Mutating a nanobody against a bacterial phasin domain

The surface covered by this nanobody was a helical face of a bacterial phasin domain-containing protein. Two stretches of the chain, well separated in sequence, contributed to it, placing methionine, leucine and tyrosine side chains among polar and charged ones. All the structures and outcomes described here came from prediction, and none was measured.

The target sequence: MMMQSHEIFKQMFDCNKNVYMTFLGNMNAYQEQMEKMMNLYIDQAVGMPEETKKAAREWASMYKKGFEDFQKFMDNHYRKIGMFFQTKTQVP

The starting nanobody: QVQLQESGGGLVQPGGSLRLSCAASGFTSDSVYLSWVRQAPGEGREWVSSIFRSFGDTWYADSVKGRFTIARDNVKNTLYLLMDSLKSDDTAVYYCAKMHQPENPGSASYWGQGTQVTVSS

Structure prediction before any mutation:
Amino acid sequence: MMMQSHEIFKQMFDCNKNVYMTFLGNMNAYQEQMEKMMNLYIDQAVGMPEETKKAAREWASMYKKGFEDFQKFMDNHYRKIGMFFQTKTQVP
Amino acid sequence: QVQLQESGGGLVQPGGSLRLSCAASGFTSDSVYLSWVRQAPGEGREWVSSIFRSFGDTWYADSVKGRFTIARDNVKNTLYLLMDSLKSDDTAVYYCAKMHQPENPGSASYWGQGTQVTVSS
């Protein structure tokens, strides 16, 4: 029973990491498209106050930054767990 | 702004080796695929290899598996392609790309200008 638990956890980790990478690829593509569309709309908008344009761009920047910080945190988490399943770091 | 610039191409004999480099800057996230894609004269673009920048997981086209090695140095913001056992079929312009999927050049959002690799005797 206990002899198989290490393999099961590694399989769950590998599966979860693959799902995460796929999810992030799709979300990054979506975010890039939405950012382009928003900037085009703002650049073409007639009569939109400059303070409204500035606020919209700042909000988008803050959201993007938050998502990037989350990605860095999760990437670091997956990297550390992946190193736990590695045994080669001490071999010359 | 994302910028990709390839270097290291050249003329090499069959069976030889070559290392390509791609200076890759302007990324705001490590959660991206960096890829090599090649285009032979008169042909479409063929995906070669990808690496997920953050984790270092790698993918290779069957045509290059066992001969080519993709690597990255995130501190230097550089992507590498080590090409061994080169064949005439490997003659192409090699592009560095930022992709959202590991094996699909259609998912590329940025491309470099390319570097020529020529394998001939």
């Amino acid at each position: 029973m206990m002899m198989q638990s290490h393999e099961i956890f590694k399989q769950m980790f590998d599966c979860n990491k693959n799902v995460y990478m796929t999810f992030l690829g799709n979300m990054n593509a979506y975010q890039e498209q939405m950012e382009k569309m928003m900037n085009l709309y703002i650049d073409q908008a007639v009569g939109m106050p400059e303070e409204t344009k500035k606020a919209a761009r700042e909000w988008a920047s803050m959201y993007k930054k938050g998502f990037e910080d989350f990605q860095k945190f999760m990437d670091n988490h997956y990297r550390k767990i992946g190193m736990f399943f590695q045994t080669k770091t001490q071999v010359p | 702004q994302v910028q990709l610039q390839e270097s290291g191409g050249g003329l090499v004999q069959p069976g030889g080796s070559l290392r390509l480099s791609c200076a890759a800057s302007g990324f705001t996230s490590d959660s991206v695929y960096l890829s090599w894609v090649r285009q032979a004269p008169g042909e479409g673009r063929e995906w070669v290899s990808s690496i997920f920048r953050s984790f270092g997981d790698t993918w290779y086209a069957d045509s290059v598996k066992g001969r080519f090695t993709i690597a990255r140095d995130n501190v230097k913001n550089t992507l590498y392609l080590l090409m061994d056992s080169l064949k005439s079929d490997d003659t192409a312009v090699y592009y560095c790309a930022k992709m959202h999927q590991p094996e699909n050049p259609g998912s590329a959002s940025y491309w470099g200008q390319g570097t020529q690799v020529t394998v001939s005797s």

Residues are numbered sequentially along each chain, with no antibody numbering scheme. In the starting model, the nanobody's CDR1 loop lay against target L24, N28, E68, Q71 and D75, CDR2 covered the area around target K17 and M21, and CDR3 reached target E32. A script chose the mutations, each made in the nanobody on top of the running best and compared with it.

D30A was predicted to be neutral, and the starting design remained the running best. This CDR1 aspartate only grazed target D75, as did the alanine. Removing an acid near another acid might have helped, but the two were probably too loosely associated for it to matter.

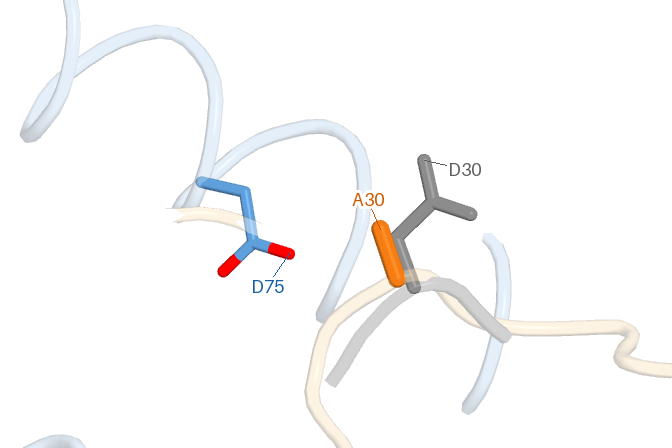
Close-up of D30A near target D75, with the old side chain in gray, the new one in orange and target residues in blue. The close-ups each come from a single predicted structure, whose polar contacts are dashed; only those that persist from model to model count as bonds in the text.

S31I ranked lower and was dropped. The CDR1 serine had rested on target L24 and hydrogen-bonded to Q71 and D75, while its backbone bonded to target N28. With isoleucine, the nanobody could not be placed reliably. A branched hydrocarbon has no hydroxyl to offer those polar partners, and it may also have been too bulky.

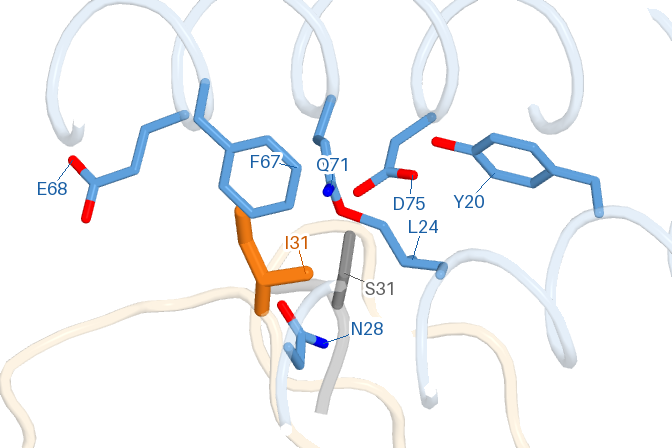
S31I among target Y20, L24, N28, Q71 and D75.

In CDR3, H100D was predicted to be deleterious. The histidine had lain against target N28, A29 and E32, with a hydrogen bond to E32, whereas the mutant gave no trustworthy complex. Aspartate offers much less packing surface than a ring, and its charge would likely be repelled by that glutamate.

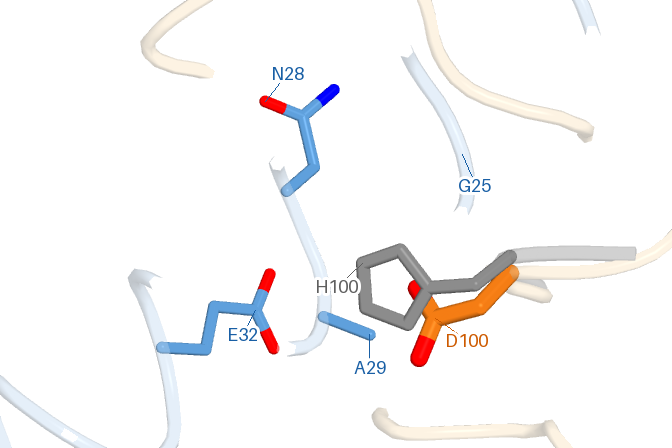
H100D laid onto the earlier design's pose, with target G25, N28, A29 and E32.

The F52I mutant also ranked lower. The phenylalanine in CDR2 had packed against target M21, and without it the docking became uncertain. Methionine often sits well against an aromatic face, so the flat shape of the side chain may have counted for more than its hydrophobicity.

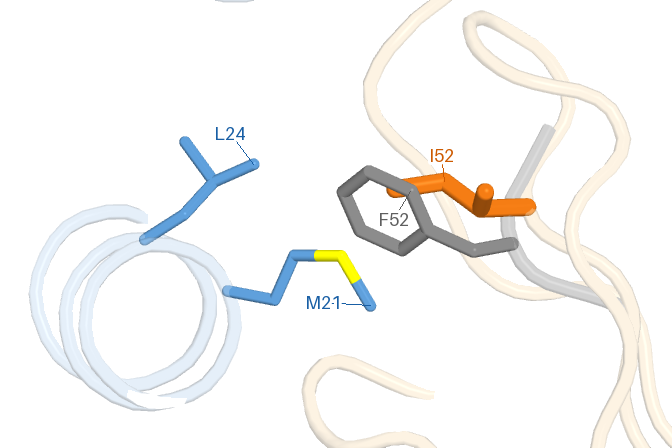
F52I beside target M21 and L24.

D30G left the ranking about where it was and was not kept. The aspartate's glancing approach to target D75 gave way to no persistent contact at all. Together with the alanine result, this suggested that the side chain at nanobody position 30 contributed little.

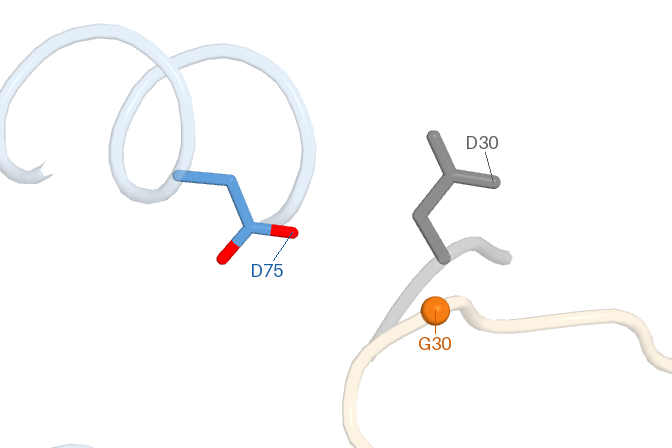
D30G shown with target D75.

S31M ranked below the starting design, which was still the running best. Methionine could not supply the serine's side-chain hydrogen bonds to target Q71 and D75, and no convincing arrangement of the complex emerged. Since a flexible hydrophobic residue fared poorly just as a branched one had, the site appeared to prefer something small and polar, despite the nearby target L24.

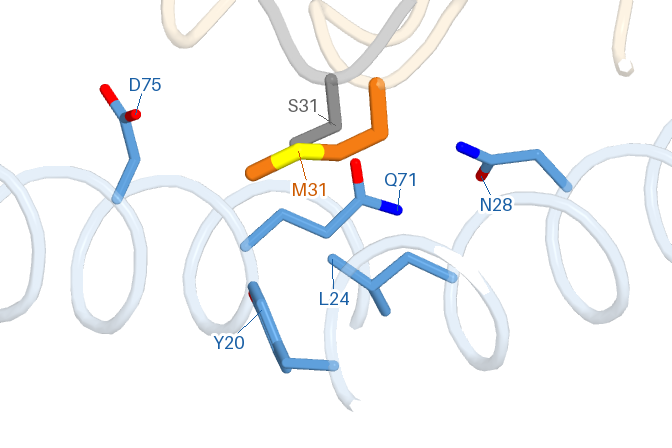
S31M surrounded by target Y20, L24, N28, Q71 and D75.

S29Y was predicted to be beneficial, and this mutant became the running best. The CDR1 serine had made a hydrogen bond to target Q71, while the tyrosine packed across target N28, E68 and Q71. Even polar side chains offer methylene groups and flat ends for a ring to lie on, and that broader coverage plausibly outweighed the lost bond.

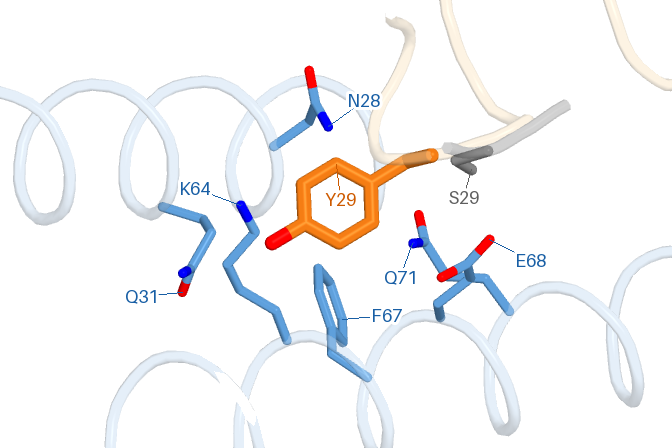
S29Y with target N28, K64, E68 and Q71.

Added to the S29Y design, S109D ranked lower. In the running best, this CDR3 serine hydrogen-bonded to target E32, but the mutant's position on the target was poorly defined. The likely trouble was that a hydroxyl able to donate to the glutamate had become a carboxylate that would repel it.

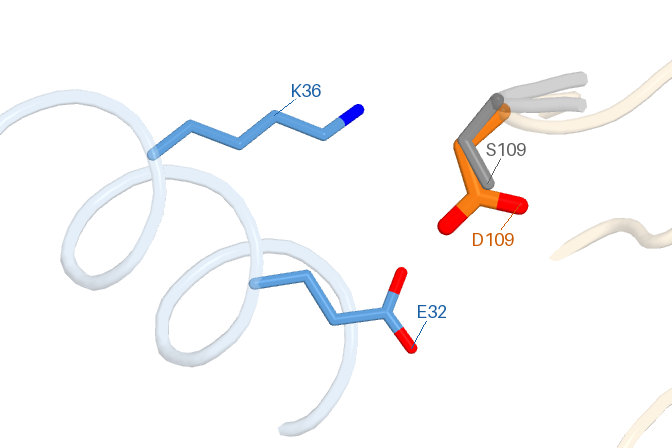
S109D near target E32 and K36.

S54R came out neutral and was not carried forward. The CDR2 serine had hydrogen-bonded to target D75; the arginine formed salt bridges with target E68 and D75 and leaned on Q71 and D75. Elsewhere, nanobody Y29 exchanged target Q71 for E32 and K64, and nanobody F52 picked up target L24. However, nanobody F55 lost target Y78, and nanobody H100 lost its hydrogen bond to target E32. The gains and losses seem to have roughly cancelled.

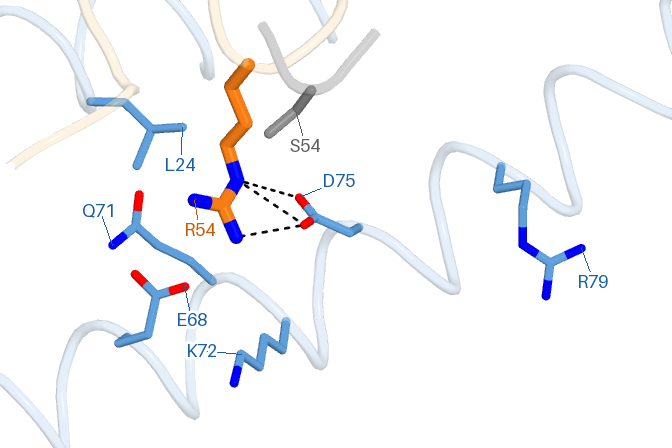
S54R with target E68, Q71, D75 and R79.

The prediction for K98N was deleterious. The CDR3 lysine had formed a salt bridge with target E32, and the asparagine mutant yielded no dependable model of the complex. A shorter, uncharged side chain would presumably neither reach the glutamate as well nor offset its charge.

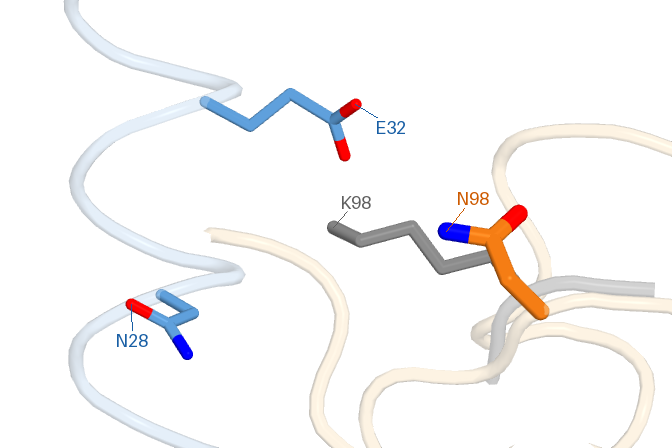
K98N beside target N28 and E32.

F52H ranked higher and joined S29Y in the running best. Histidine packed against target M21 as phenylalanine had, consistent with a preference for a flat ring that isoleucine could not meet. The new contacts appeared in CDR3, where nanobody Q101 gained hydrogen bonds to target N26 and the backbone of target T22. The smaller ring may have let the nanobody settle differently, though the local contact alone did not explain the improvement.

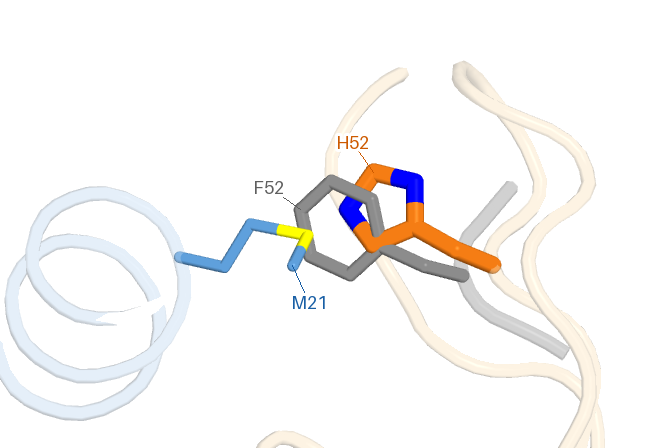
F52H next to target M21.

Q101Y ranked lower than the S29Y+F52H design. The glutamine had rested on target T22 and hydrogen-bonded to its backbone and to target N26. Tyrosine kept a bond to N26 and packed against target G25 and N26, and nanobody Y33 gained contact with target M21, but the hold on T22 was gone. The added packing apparently did not make up for it.

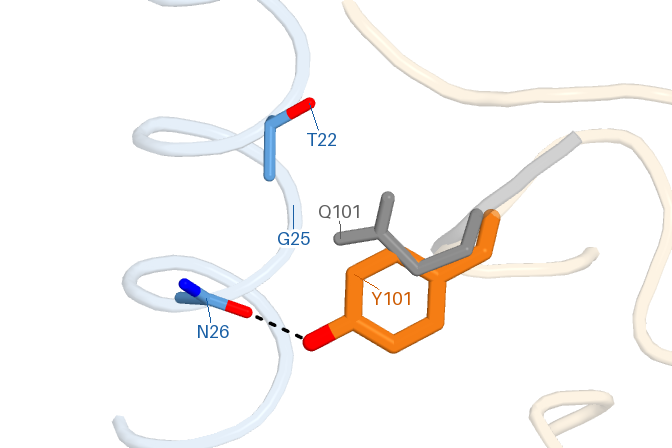
Q101Y with target T22, G25 and N26.

F55R was predicted to be strongly deleterious. This CDR2 phenylalanine had nestled among target K17, Y20, M21, D75 and Y78, bridging both helical stretches, and with arginine no credible binding mode was found. Although arginine could in principle pair with target D75, it would probably fill this partly hydrophobic site poorly and bring a positive charge close to target K17.

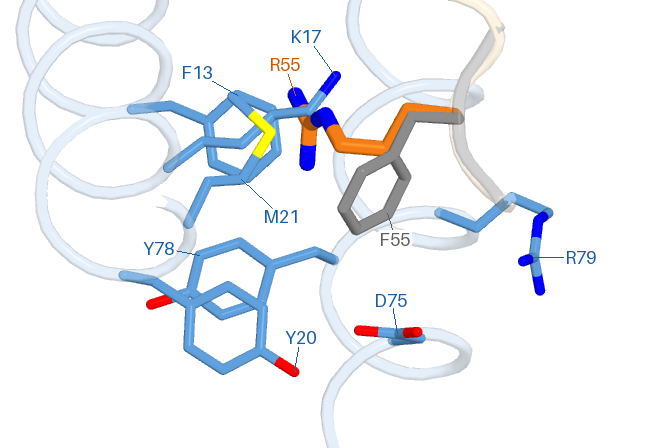
F55R laid onto the earlier design's pose, with target K17, Y20, M21, D75 and Y78.

Y110R made no real difference to the ranking, so the running best stood. The CDR3 tyrosine had only brushed target E32 and K36, and the arginine found no lasting partner. Nanobody Y29 gained a hydrogen bond to target E32, while the backbone hydrogen bond between nanobody S54 and target R79 disappeared. The position behaved like a tolerant one at the rim of the interface.

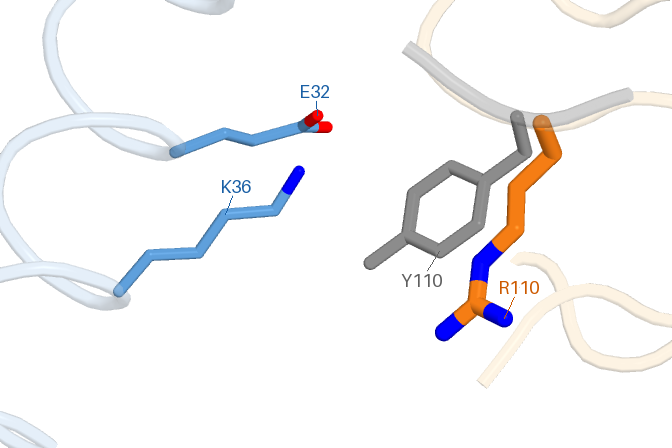
Y110R near target E32 and K36.

With D57A, the design ranked far lower. The CDR2 aspartate had made a salt bridge to target K17, which alanine cannot do, and the prediction no longer settled on a clear placement. That same lysine formed part of the seat for nanobody F55, so the charge pair may also have helped to organize the neighboring packing.

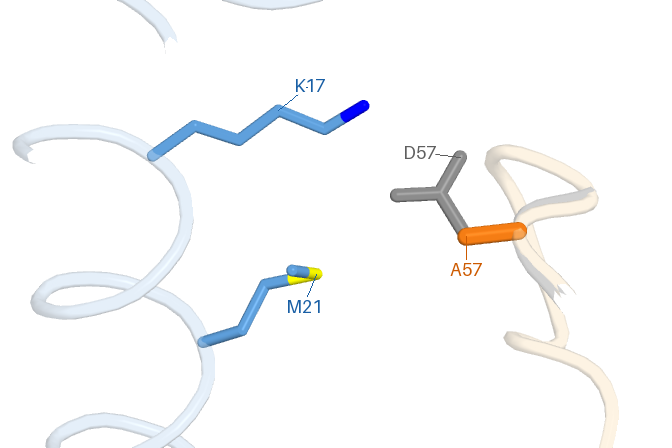
D57A laid onto the earlier design's pose, with target K17 and M21.

H100Y was predicted to be beneficial and was taken into the running best. Like the histidine before it, the tyrosine lay over target G25, N28, A29 and E32 and hydrogen-bonded to E32. Meanwhile nanobody S31 lost its packing on target L24, and nanobody K98 and S109 lost their salt bridge and hydrogen bond, respectively, to target E32. These contacts did not account for the gain. One possibility is that the larger ring better covered the shallow patch left by the target's glycine and alanine.

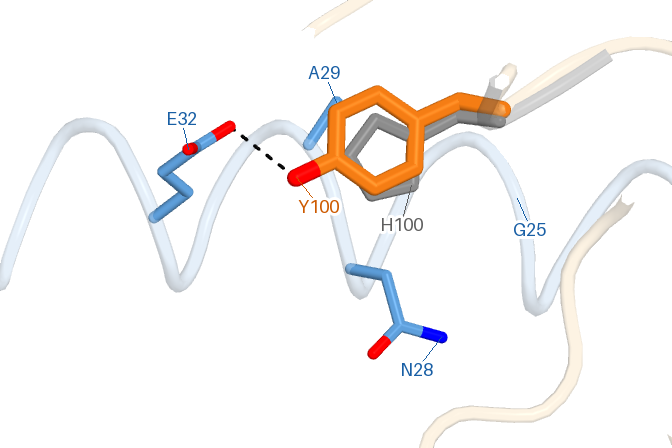
H100Y with target G25, N28, A29 and E32.

H52E ranked far lower and was discarded. The histidine had kept its contact with target M21, but the glutamate mutant could not be docked with any certainty. Glutamate has no ring, and burying its charge against methionine would likely be costly. Of the residues tried at this position, the aromatic ones were favored.

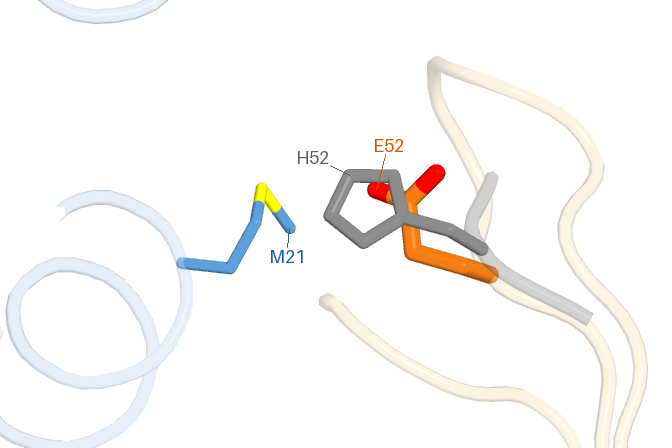
H52E beside target M21.

The best design overall was S29Y+F52H+H100Y, which ranked far higher than the start and had a confidently predicted interface.

Its sequence: QVQLQESGGGLVQPGGSLRLSCAASGFTYDSVYLSWVRQAPGEGREWVSSIHRSFGDTWYADSVKGRFTIARDNVKNTLYLLMDSLKSDDTAVYYCAKMYQPENPGSASYWGQGTQVTVSS

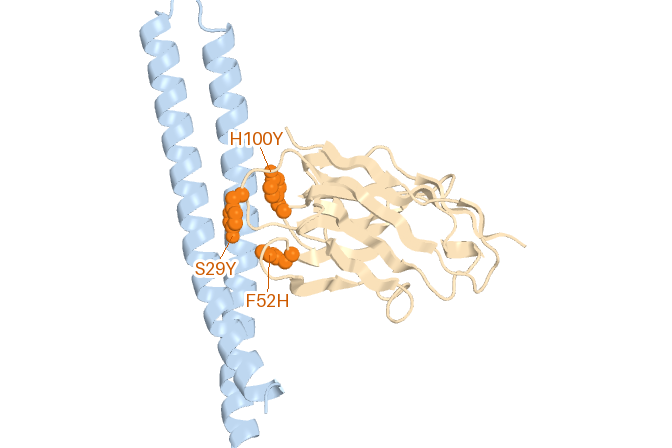
The whole final complex, with the target in pale blue, the nanobody in pale orange and the side chains that differ from the start as orange spheres.

The predictions favored a binder that laid rings against these helices and supported them with well-placed polar groups. In CDR2, that meant phenylalanine at 55 among target K17, Y20, M21, D75 and Y78, aspartate at 57 to pair with target K17, and a flat ring at 52, preferably histidine, on target M21. Nanobody W59 also rested on that methionine but was never varied.

In CDR1, the preference was for a small hydrogen-bonding serine at 31, facing target Q71 and D75, and tyrosine at 29. In the final model that tyrosine had shifted to pack against target Q71, K72 and D75 and hydrogen-bond to D75, so its value may not have depended on one exact placement. In CDR3, the predictions favored tyrosine at 100, over target G25 and A29 and bonded to E32, and glutamine at 101, reaching target T22 and N26. Nanobody K98 and S109 did better than their replacements, although their bonds to target E32 did not persist in the final design.

The changes to avoid, by these predictions, were acids facing target E32 or M21, bulky hydrophobic residues at nanobody position 31, loss of the rings at 52, 55 or 100, and removal of the acid at 57. Mutations at the peripheral nanobody positions 30 and 110 changed little, and even new salt bridges from position 54 brought no predicted advantage when contacts were lost elsewhere.